Changing a nanobody against a bacterial acylphosphatase

The surface this nanobody covers on its target, an acylphosphatase from Alphaproteobacteria, runs across two helices and onto a neighbouring strand. It mixes charged side chains with leucine, valine and isoleucine. All structures and binding effects described here are computed, not measured.

Target sequence: MTAHRTAHVLIHGRVQGVSFRAWTQHQAQLHGLKGWVRNRRDGTVEAVFSGPEDLVKVMLKACHEGPGGSRVEKVEILDQGDPDHDFSSRFEIRETA

Starting binder: EVQLLESGGGEVQPGGSLRLSCAASGFTDGDDYHSWYRQAPGKQREWVSVIDDSGHILYAESVKGRFTISRDNAKNTLYLQMSSLRAEDTAVYYCAKEEFSESNGIFTARAYWGQGTLVTVKP

The two are predicted to dock like this:
Amino acid sequence: MTAHRTAHVLIHGRVQGVSFRAWTQHQAQLHGLKGWVRNRRDGTVEAVFSGPEDLVKVMLKACHEGPGGSRVEKVEILDQGDPDHDFSSRFEIRETA
Amino acid sequence: EVQLLESGGGEVQPGGSLRLSCAASGFTDGDDYHSWYRQAPGKQREWVSVIDDSGHILYAESVKGRFTISRDNAKNTLYLQMSSLRAEDTAVYYCAKEEFSESNGIFTARAYWGQGTLVTVKP
Repeated sequence: MTAHRTAHVLIHGRVQGVSFRAWTQHQAQLHGLKGWVRNRRDGTVEAVFSGPEDLVKVMLKACHEGPGGSRVEKVEILDQGDPDHDFSSRFEIRETA
Repeated sequence: EVQLLESGGGEVQPGGSLRLSCAASGFTDGDDYHSWYRQAPGKQREWVSVIDDSGHILYAESVKGRFTISRDNAKNTLYLQMSSLRAEDTAVYYCAKEEFSESNGIFTARAYWGQGTLVTVKP
């Protein structure tokens, strides 16, 4: 089994108003990942992906490509020190922050 | 330049088997994940299986127990053994080499894709 990883990211570019959050939820569920996604008021999309490290990396690559209608310029990895470990069984869409 | 060529697709009856091959040439500079993806008509491309640098293997839940990924490093060839095939497995299957980097807190990725090989499971 691969190591478990939780990645906290900011996705930059033309990423809001293009169904990015719904797309992210669907993709994370297909990969069997836990976590959440939300819009940020600065125009970024913020996400947390938790699961096997190999699948987290594949998911981050999917985010780098993004859904149709988006243009992802950068996927920024935030501090991974002590993220929330009590994720629900479903990948969530959270309120804009 | 990395080049990938899939083969082994075709028509098969439900419950049948096929073995897909992906011949690779060229080199990458990073850690390489070798993956299979598939795309059915009108659907999003979905991940099927991955084998990482260290030989760790993961499968999508929909294919676990029926598909086996493997790699022959001497031939630089990736395989997907498909068994107990069902109608929902009908798709174009793509192999990929995926290279990832997380330098300076920025995730980047490069993927090399084959042309795809069609698998049709006929009722």

Residues are numbered sequentially along each chain, without an antibody numbering scheme. Each trial alters the working design, meaning the best binder so far, and is compared with it.

How does the E102Y variant compare with the starting binder in predicted affinity? It falls far short and is set aside. E102, in the binder's CDR3 loop, forms a salt bridge with target R5. With tyrosine there, no reliable bound arrangement emerges. A neutral ring cannot pair with arginine as a carboxylate does, so the lost charge is a likely cause, though added bulk may also matter.

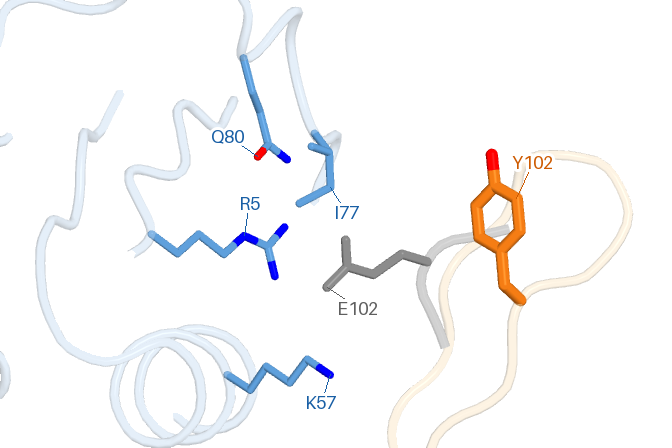
E102Y laid onto the earlier complex, with the old side chain gray, the new one orange, and target R5, K57, I77 and Q80 blue. The close-ups each come from a single predicted structure, whose polar contacts are dashed; only those that persist from model to model count as bonds in the text.

In what direction, if any, does H56A move binding? Sharply downward in the prediction, so histidine stays. Binder H56, in CDR2, only grazes target T2 and D54, yet the alanine variant cannot be placed on the target with confidence. Such light contacts do not explain so large a loss.

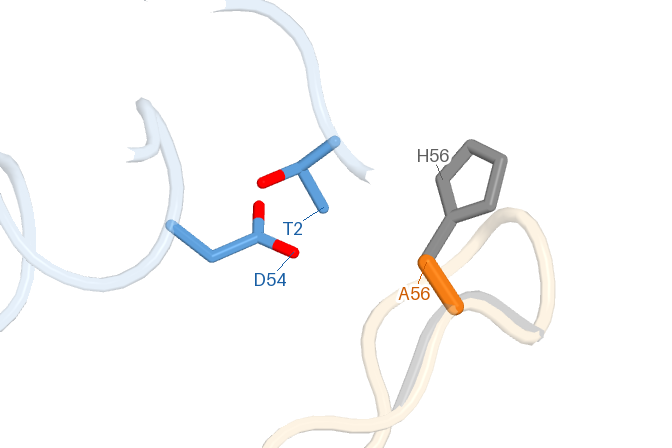
H56A laid onto the earlier complex, near target T2 and D54.

Is it true that A109P leaves binding unaffected? No, predicted binding rises greatly, and this variant becomes the working design. In CDR3, A109 rests against target K61, while proline reaches both K61 and H64. In the binder's framework, Y37 gains a hydrogen bond to target K61, and Q44 trades its bond to target Q27 for one to the G66 backbone. Proline plausibly helps by adding nonpolar surface and stiffening the loop.

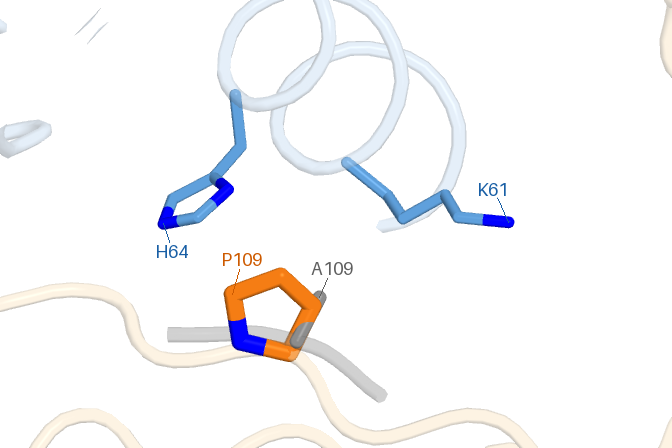
A109P beside target K61 and H64.

After L58V + A111T, does the binder attach better than before? Yes, it is predicted to, and both changes are carried forward. At binder position 58 in CDR2, the smaller valine keeps leucine's contacts with target D54 and L55. In CDR3, A111 hardly reaches target K61, whereas threonine forms a hydrogen bond with it. That bond is a plausible source of the gain, but the effects of the two changes cannot be separated.

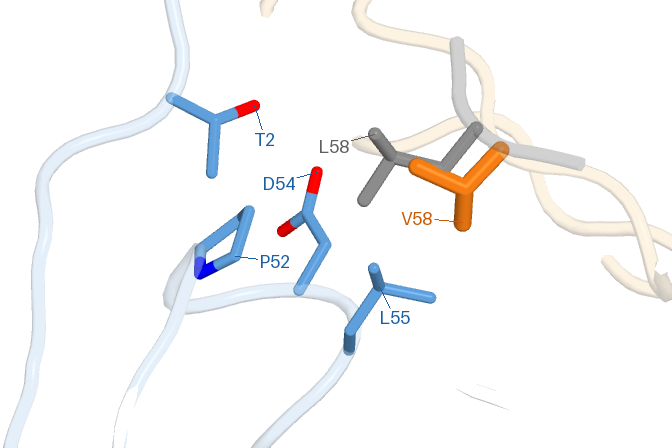
L58V among target T2, P52, D54 and L55.

Does the binder bind better or worse after Y33F + F107V? Far worse, by prediction, and neither change is kept. Binder Y33, in CDR1, lies against target D54 and K57 and hydrogen bonds to D54. Binder F107, in CDR3, nestles among target L60, K61, V75 and I77, and its backbone bonds to that of V75. The variant loses both a hydroxyl and a large ring and has no dependable placement. Either loss could be responsible.

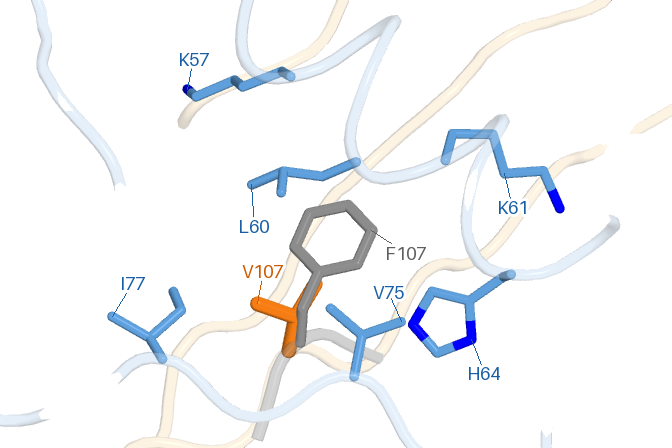
F107V with target K57, L60, K61, H64, V75 and I77.

What consequence does F107V have on its own? Computed binding becomes much weaker, so F107 stays. Even with binder Y33 intact, no convincing complex forms. Valine is probably too short to fill the space that phenylalanine occupies between the target's helix and strand. This change is enough for a large loss, which leaves the effect of Y33F unknown.

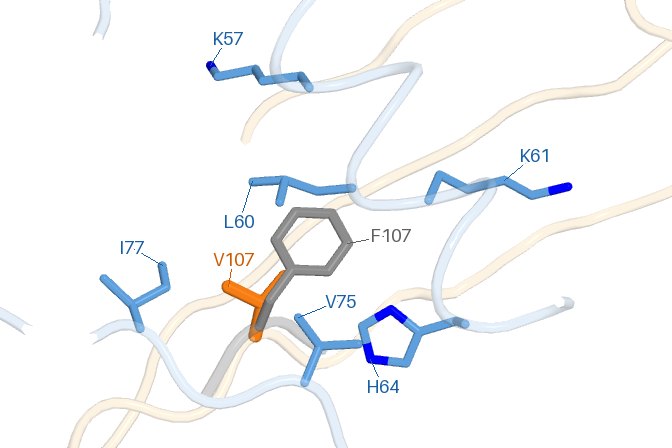
F107V amid target K57, L60, K61, H64, V75 and I77.

How does F107I compare with the working design? Its predicted affinity falls far short, and it is dropped. Isoleucine is larger than valine and strongly hydrophobic, but again the binder finds no clear position. The site formed by target L60, K61, V75 and I77 seems to need reach and shape that a side chain branching close to the backbone lacks.

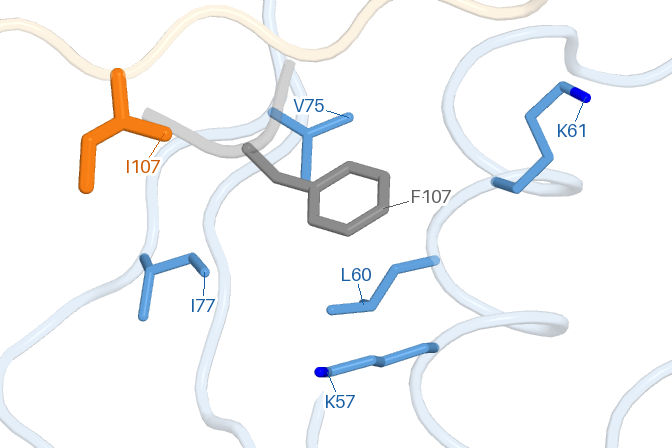
F107I laid onto the earlier complex, with target K57, L60, K61, V75 and I77.

Which way, if at all, does P109G move binding? Steeply downward, as modelled, so proline is retained. Where P109 presses against target K61 and H64, glycine only brushes them. Binder Q44 also loses its bond to the target G66 backbone, and binder H56 loses its hold on target M1. Glycine removes the side chain and frees the backbone, and both effects may contribute.

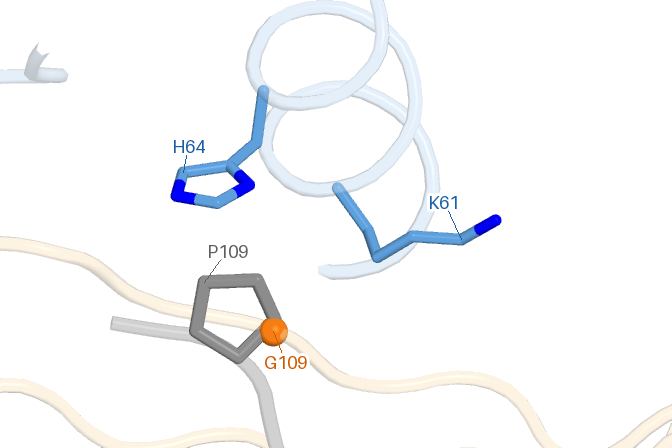
P109G beside target K61 and H64.

Does V58T + I106L leave binding unaffected? No, predicted binding drops heavily, and the pair is discarded. Binder V58 lies against target D54 and L55, and binder I106, in CDR3, against K74 and E76 on the target's strand. Threonine adds polarity to the first contact, and leucine shifts the branch point at the second. With no trustworthy complex and neither change tried alone, the cause remains open.

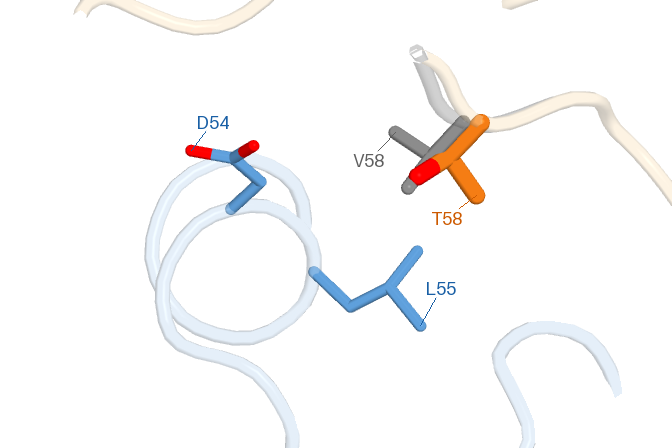
V58T laid onto the earlier complex, near target D54 and L55.

Does the binder attach better after F107Y + P109S? No, it is expected to attach far less well, and the working design stands. Tyrosine adds a hydroxyl to the ring that sits by target L60, V75 and I77. Serine replaces the rigid proline beside target K61 and H64 with something small and polar. The variant's placement is uncertain, and either change could disturb these largely nonpolar contacts.

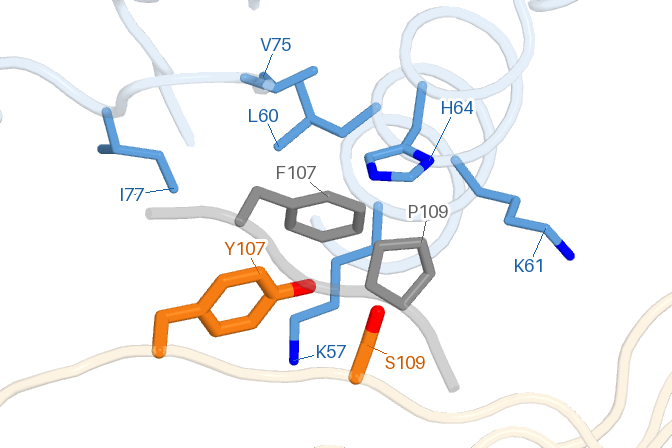
F107Y + P109S laid onto the earlier complex, with target K57, L60, K61, H64, V75 and I77.

Is binding better or worse after F100V? Much worse in the prediction, so F100 remains. This CDR3 ring lies against target K57 and K61, and the valine variant yields no reliable complex. Lysine has a long hydrocarbon stem beneath its charge, and a broad ring probably covers those stems in a way valine cannot.

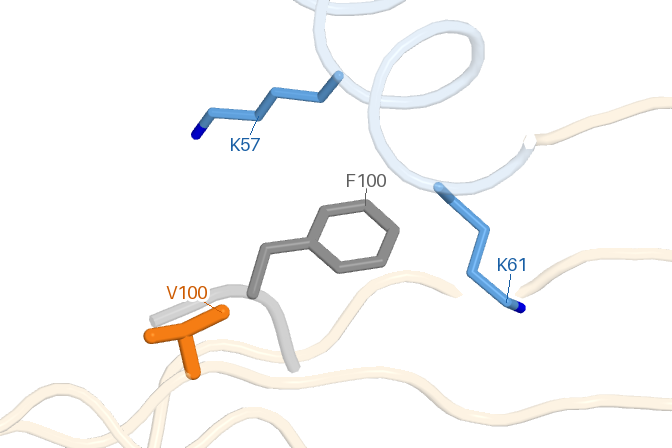
F100V laid onto the earlier complex, beside target K57 and K61.

What does D52Y do to binding? Predicted binding becomes far weaker, and the change is rejected. Binder D52, in CDR2, sits against target D54, bringing negative charges together. Tyrosine removes that repulsion and touches target D54 and V58, while binder D31 gains a salt bridge to target K57 and binder S54 a hydrogen bond to D54. However, binder Y37, Q44 and W47 lose their respective contacts with target K61, G66 and H31. The large ring may shift how the binder sits.

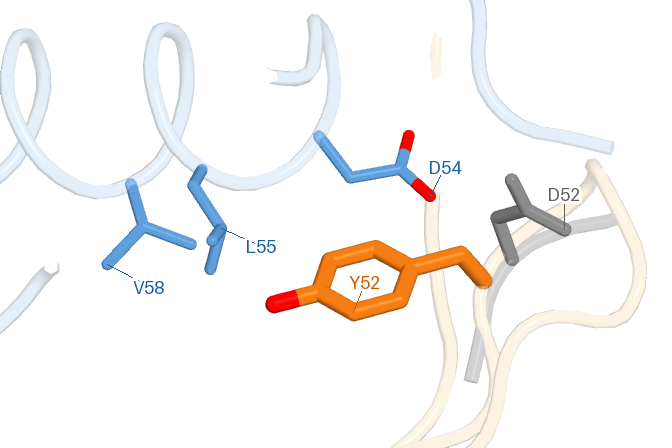
D52Y with target D54, L55 and V58.

How does E98D measure up to the working design? It falls short in predicted affinity, so glutamate stays. Either acid at this CDR3 position forms a salt bridge with target K61, and aspartate also rests against it. Elsewhere, binder H56 moves from target M1 to T2, and binder V58 loses its packing against target D54. The shorter acid may keep its bridge only through a less favorable fit.

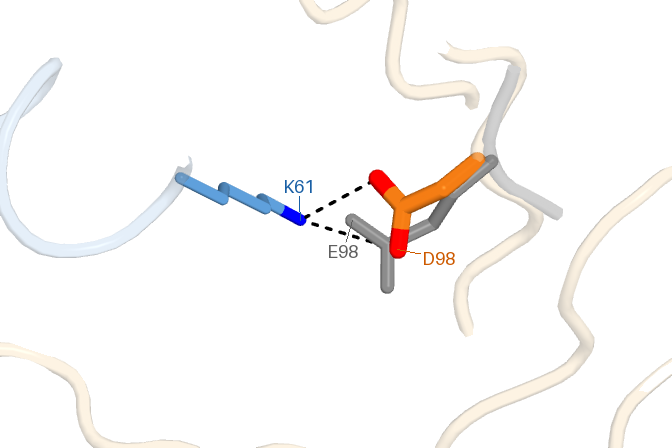
E98D beside target K61.

In what direction, if any, does D52T move binding? Upward, by prediction, and T52 joins the working design. Threonine stays against target D54 and replaces charge repulsion with a hydrogen bond. Binder Y33 and V50 gain contact with target V58. In exchange, binder D53 comes near target D54, and the Y33 bond to D54 is lost, as are the contacts of binder Q44 and W47 with target G66 and H31. Since tyrosine also removes the charge, small size and a well-placed hydroxyl probably matter too.

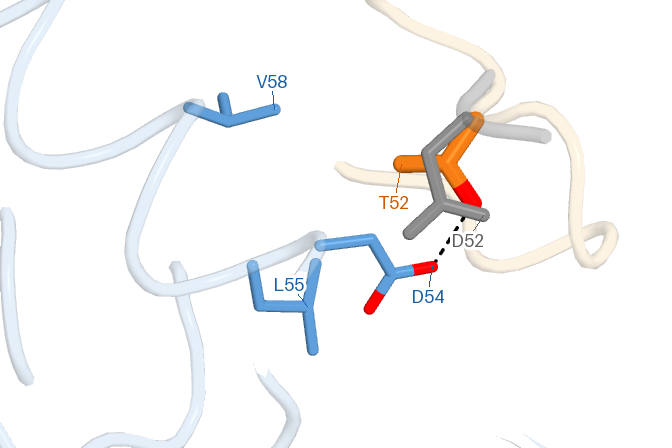
D52T with the old binder laid onto the new complex, near target D54, L55 and V58.

Is it true that F107L leaves binding unaffected? No, computed binding drops, and phenylalanine is kept. Leucine preserves contact with target L60 and V75, including the backbone bond, and reaches H64, but gives up K61 and I77. Among other shifts, binder Y37 loses its bond to target K61, while binder D31 gains a salt bridge to target K57. Leucine seems to fit better than valine or isoleucine, yet replaces the ring only in part.

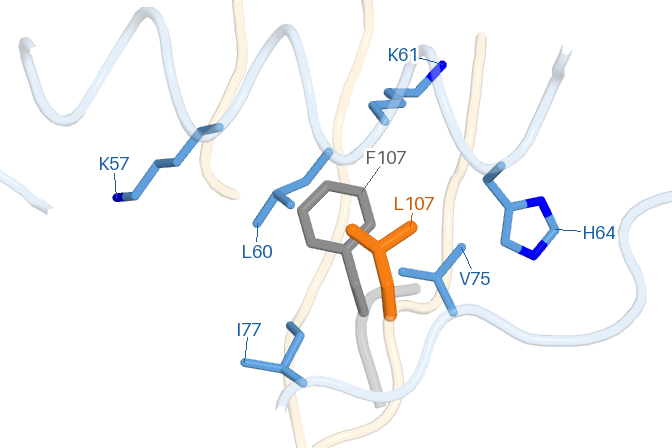
F107L among target K57, L60, K61, H64, V75 and I77.

After D29V + P109V, does the binder attach better than before? No, it is predicted to attach about as before, and the pair is not adopted. Binder position 29, in CDR1, has no lasting target contact with either residue. V109 still lies against target K61 but not H64, which binder F107 now engages, and binder S54 loses its bond to target D54. Valine may be an adequate substitute for proline, though an offsetting effect of D29V cannot be excluded.

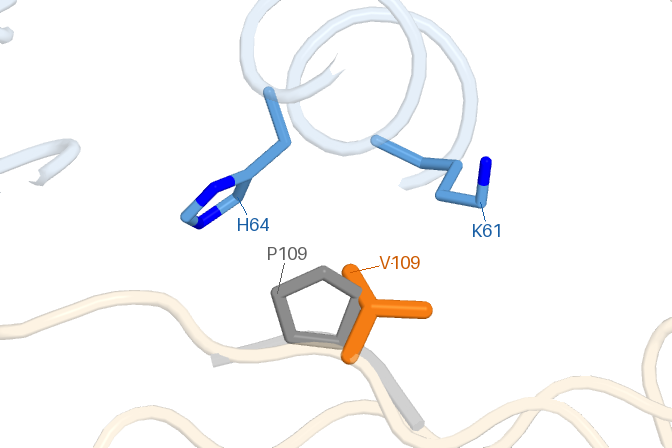
P109V beside target K61 and H64.

Does the binder bind better or worse after T111Q? Neither, as predicted binding is similar, and T111 stays. In the current working design, this threonine only skims target K61. The longer glutamine settles against that lysine with no clear benefit, which suggests that closer contact here adds little.

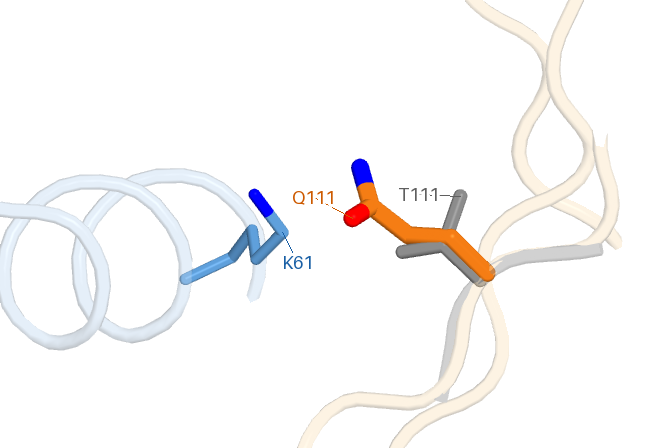
T111Q beside target K61.

What consequence does E102N + G105R have for binding? It is predicted to weaken, and neither change is taken up. Binder E102 pairs with target R5 and rests on I77, while asparagine gives up both and just brushes target Q80. At binder position 105, also in CDR3, arginine keeps glycine's backbone bond to target I77. Binder T111 regains a bond to target K61. The missing salt bridge is the likelier cause, in line with E102Y, but G105R may contribute.

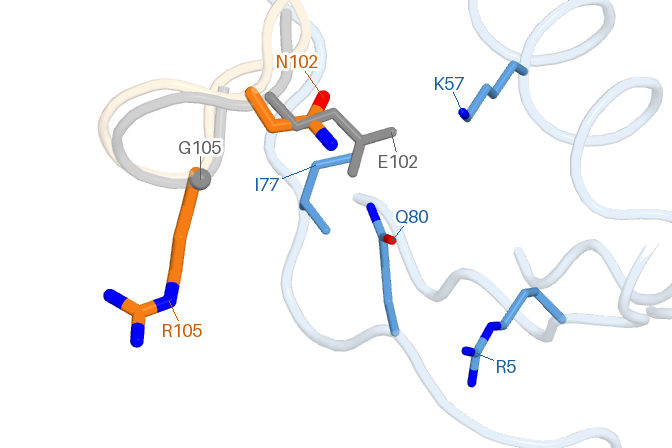
E102N + G105R with target R5, K57, I77 and Q80.

The best design overall carries D52T + L58V + A109P + A111T. It is predicted to bind far better than the start, and its interface is modelled with confidence.

Final binder: EVQLLESGGGEVQPGGSLRLSCAASGFTDGDDYHSWYRQAPGKQREWVSVITDSGHIVYAESVKGRFTISRDNAKNTLYLQMSSLRAEDTAVYYCAKEEFSESNGIFTPRTYWGQGTLVTVKP

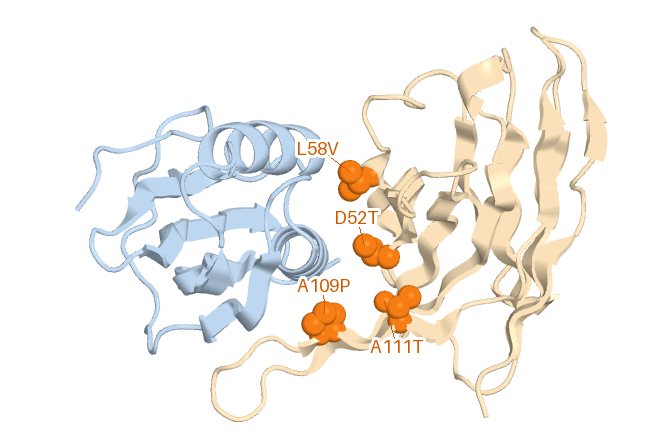
The whole final complex, with the target pale blue, the binder pale orange, and side chains that differ from the start as orange spheres.

The predictions favor a binder whose CDR3 spans the target's helix and strand. Phenylalanine is preferred at binder position 107, among target L60, K61, V75 and I77, and at 100, over target K57 and K61. The backbones of binder G105 and F107 bond to the strand, with binder I106 lying on target K74 and E76. Glutamates at binder positions 98 and 102 pair with target K61 and R5, and position 109 suits a compact nonpolar residue, proline or perhaps valine. Position 111 accepts threonine or glutamine.

Around target D54, the predictions favor hydrogen bonding from CDR2, with a small, neutral threonine at binder position 52 and histidine retained at 56. Binder V58 lies against target L30 and H31 in the final model. The choices they disfavor are an acid or a bulky ring at binder position 52, alanine at 56, a shorter acid at 98, smaller aliphatic side chains at 100 and 107, loss of the charge at 102, and glycine at 109.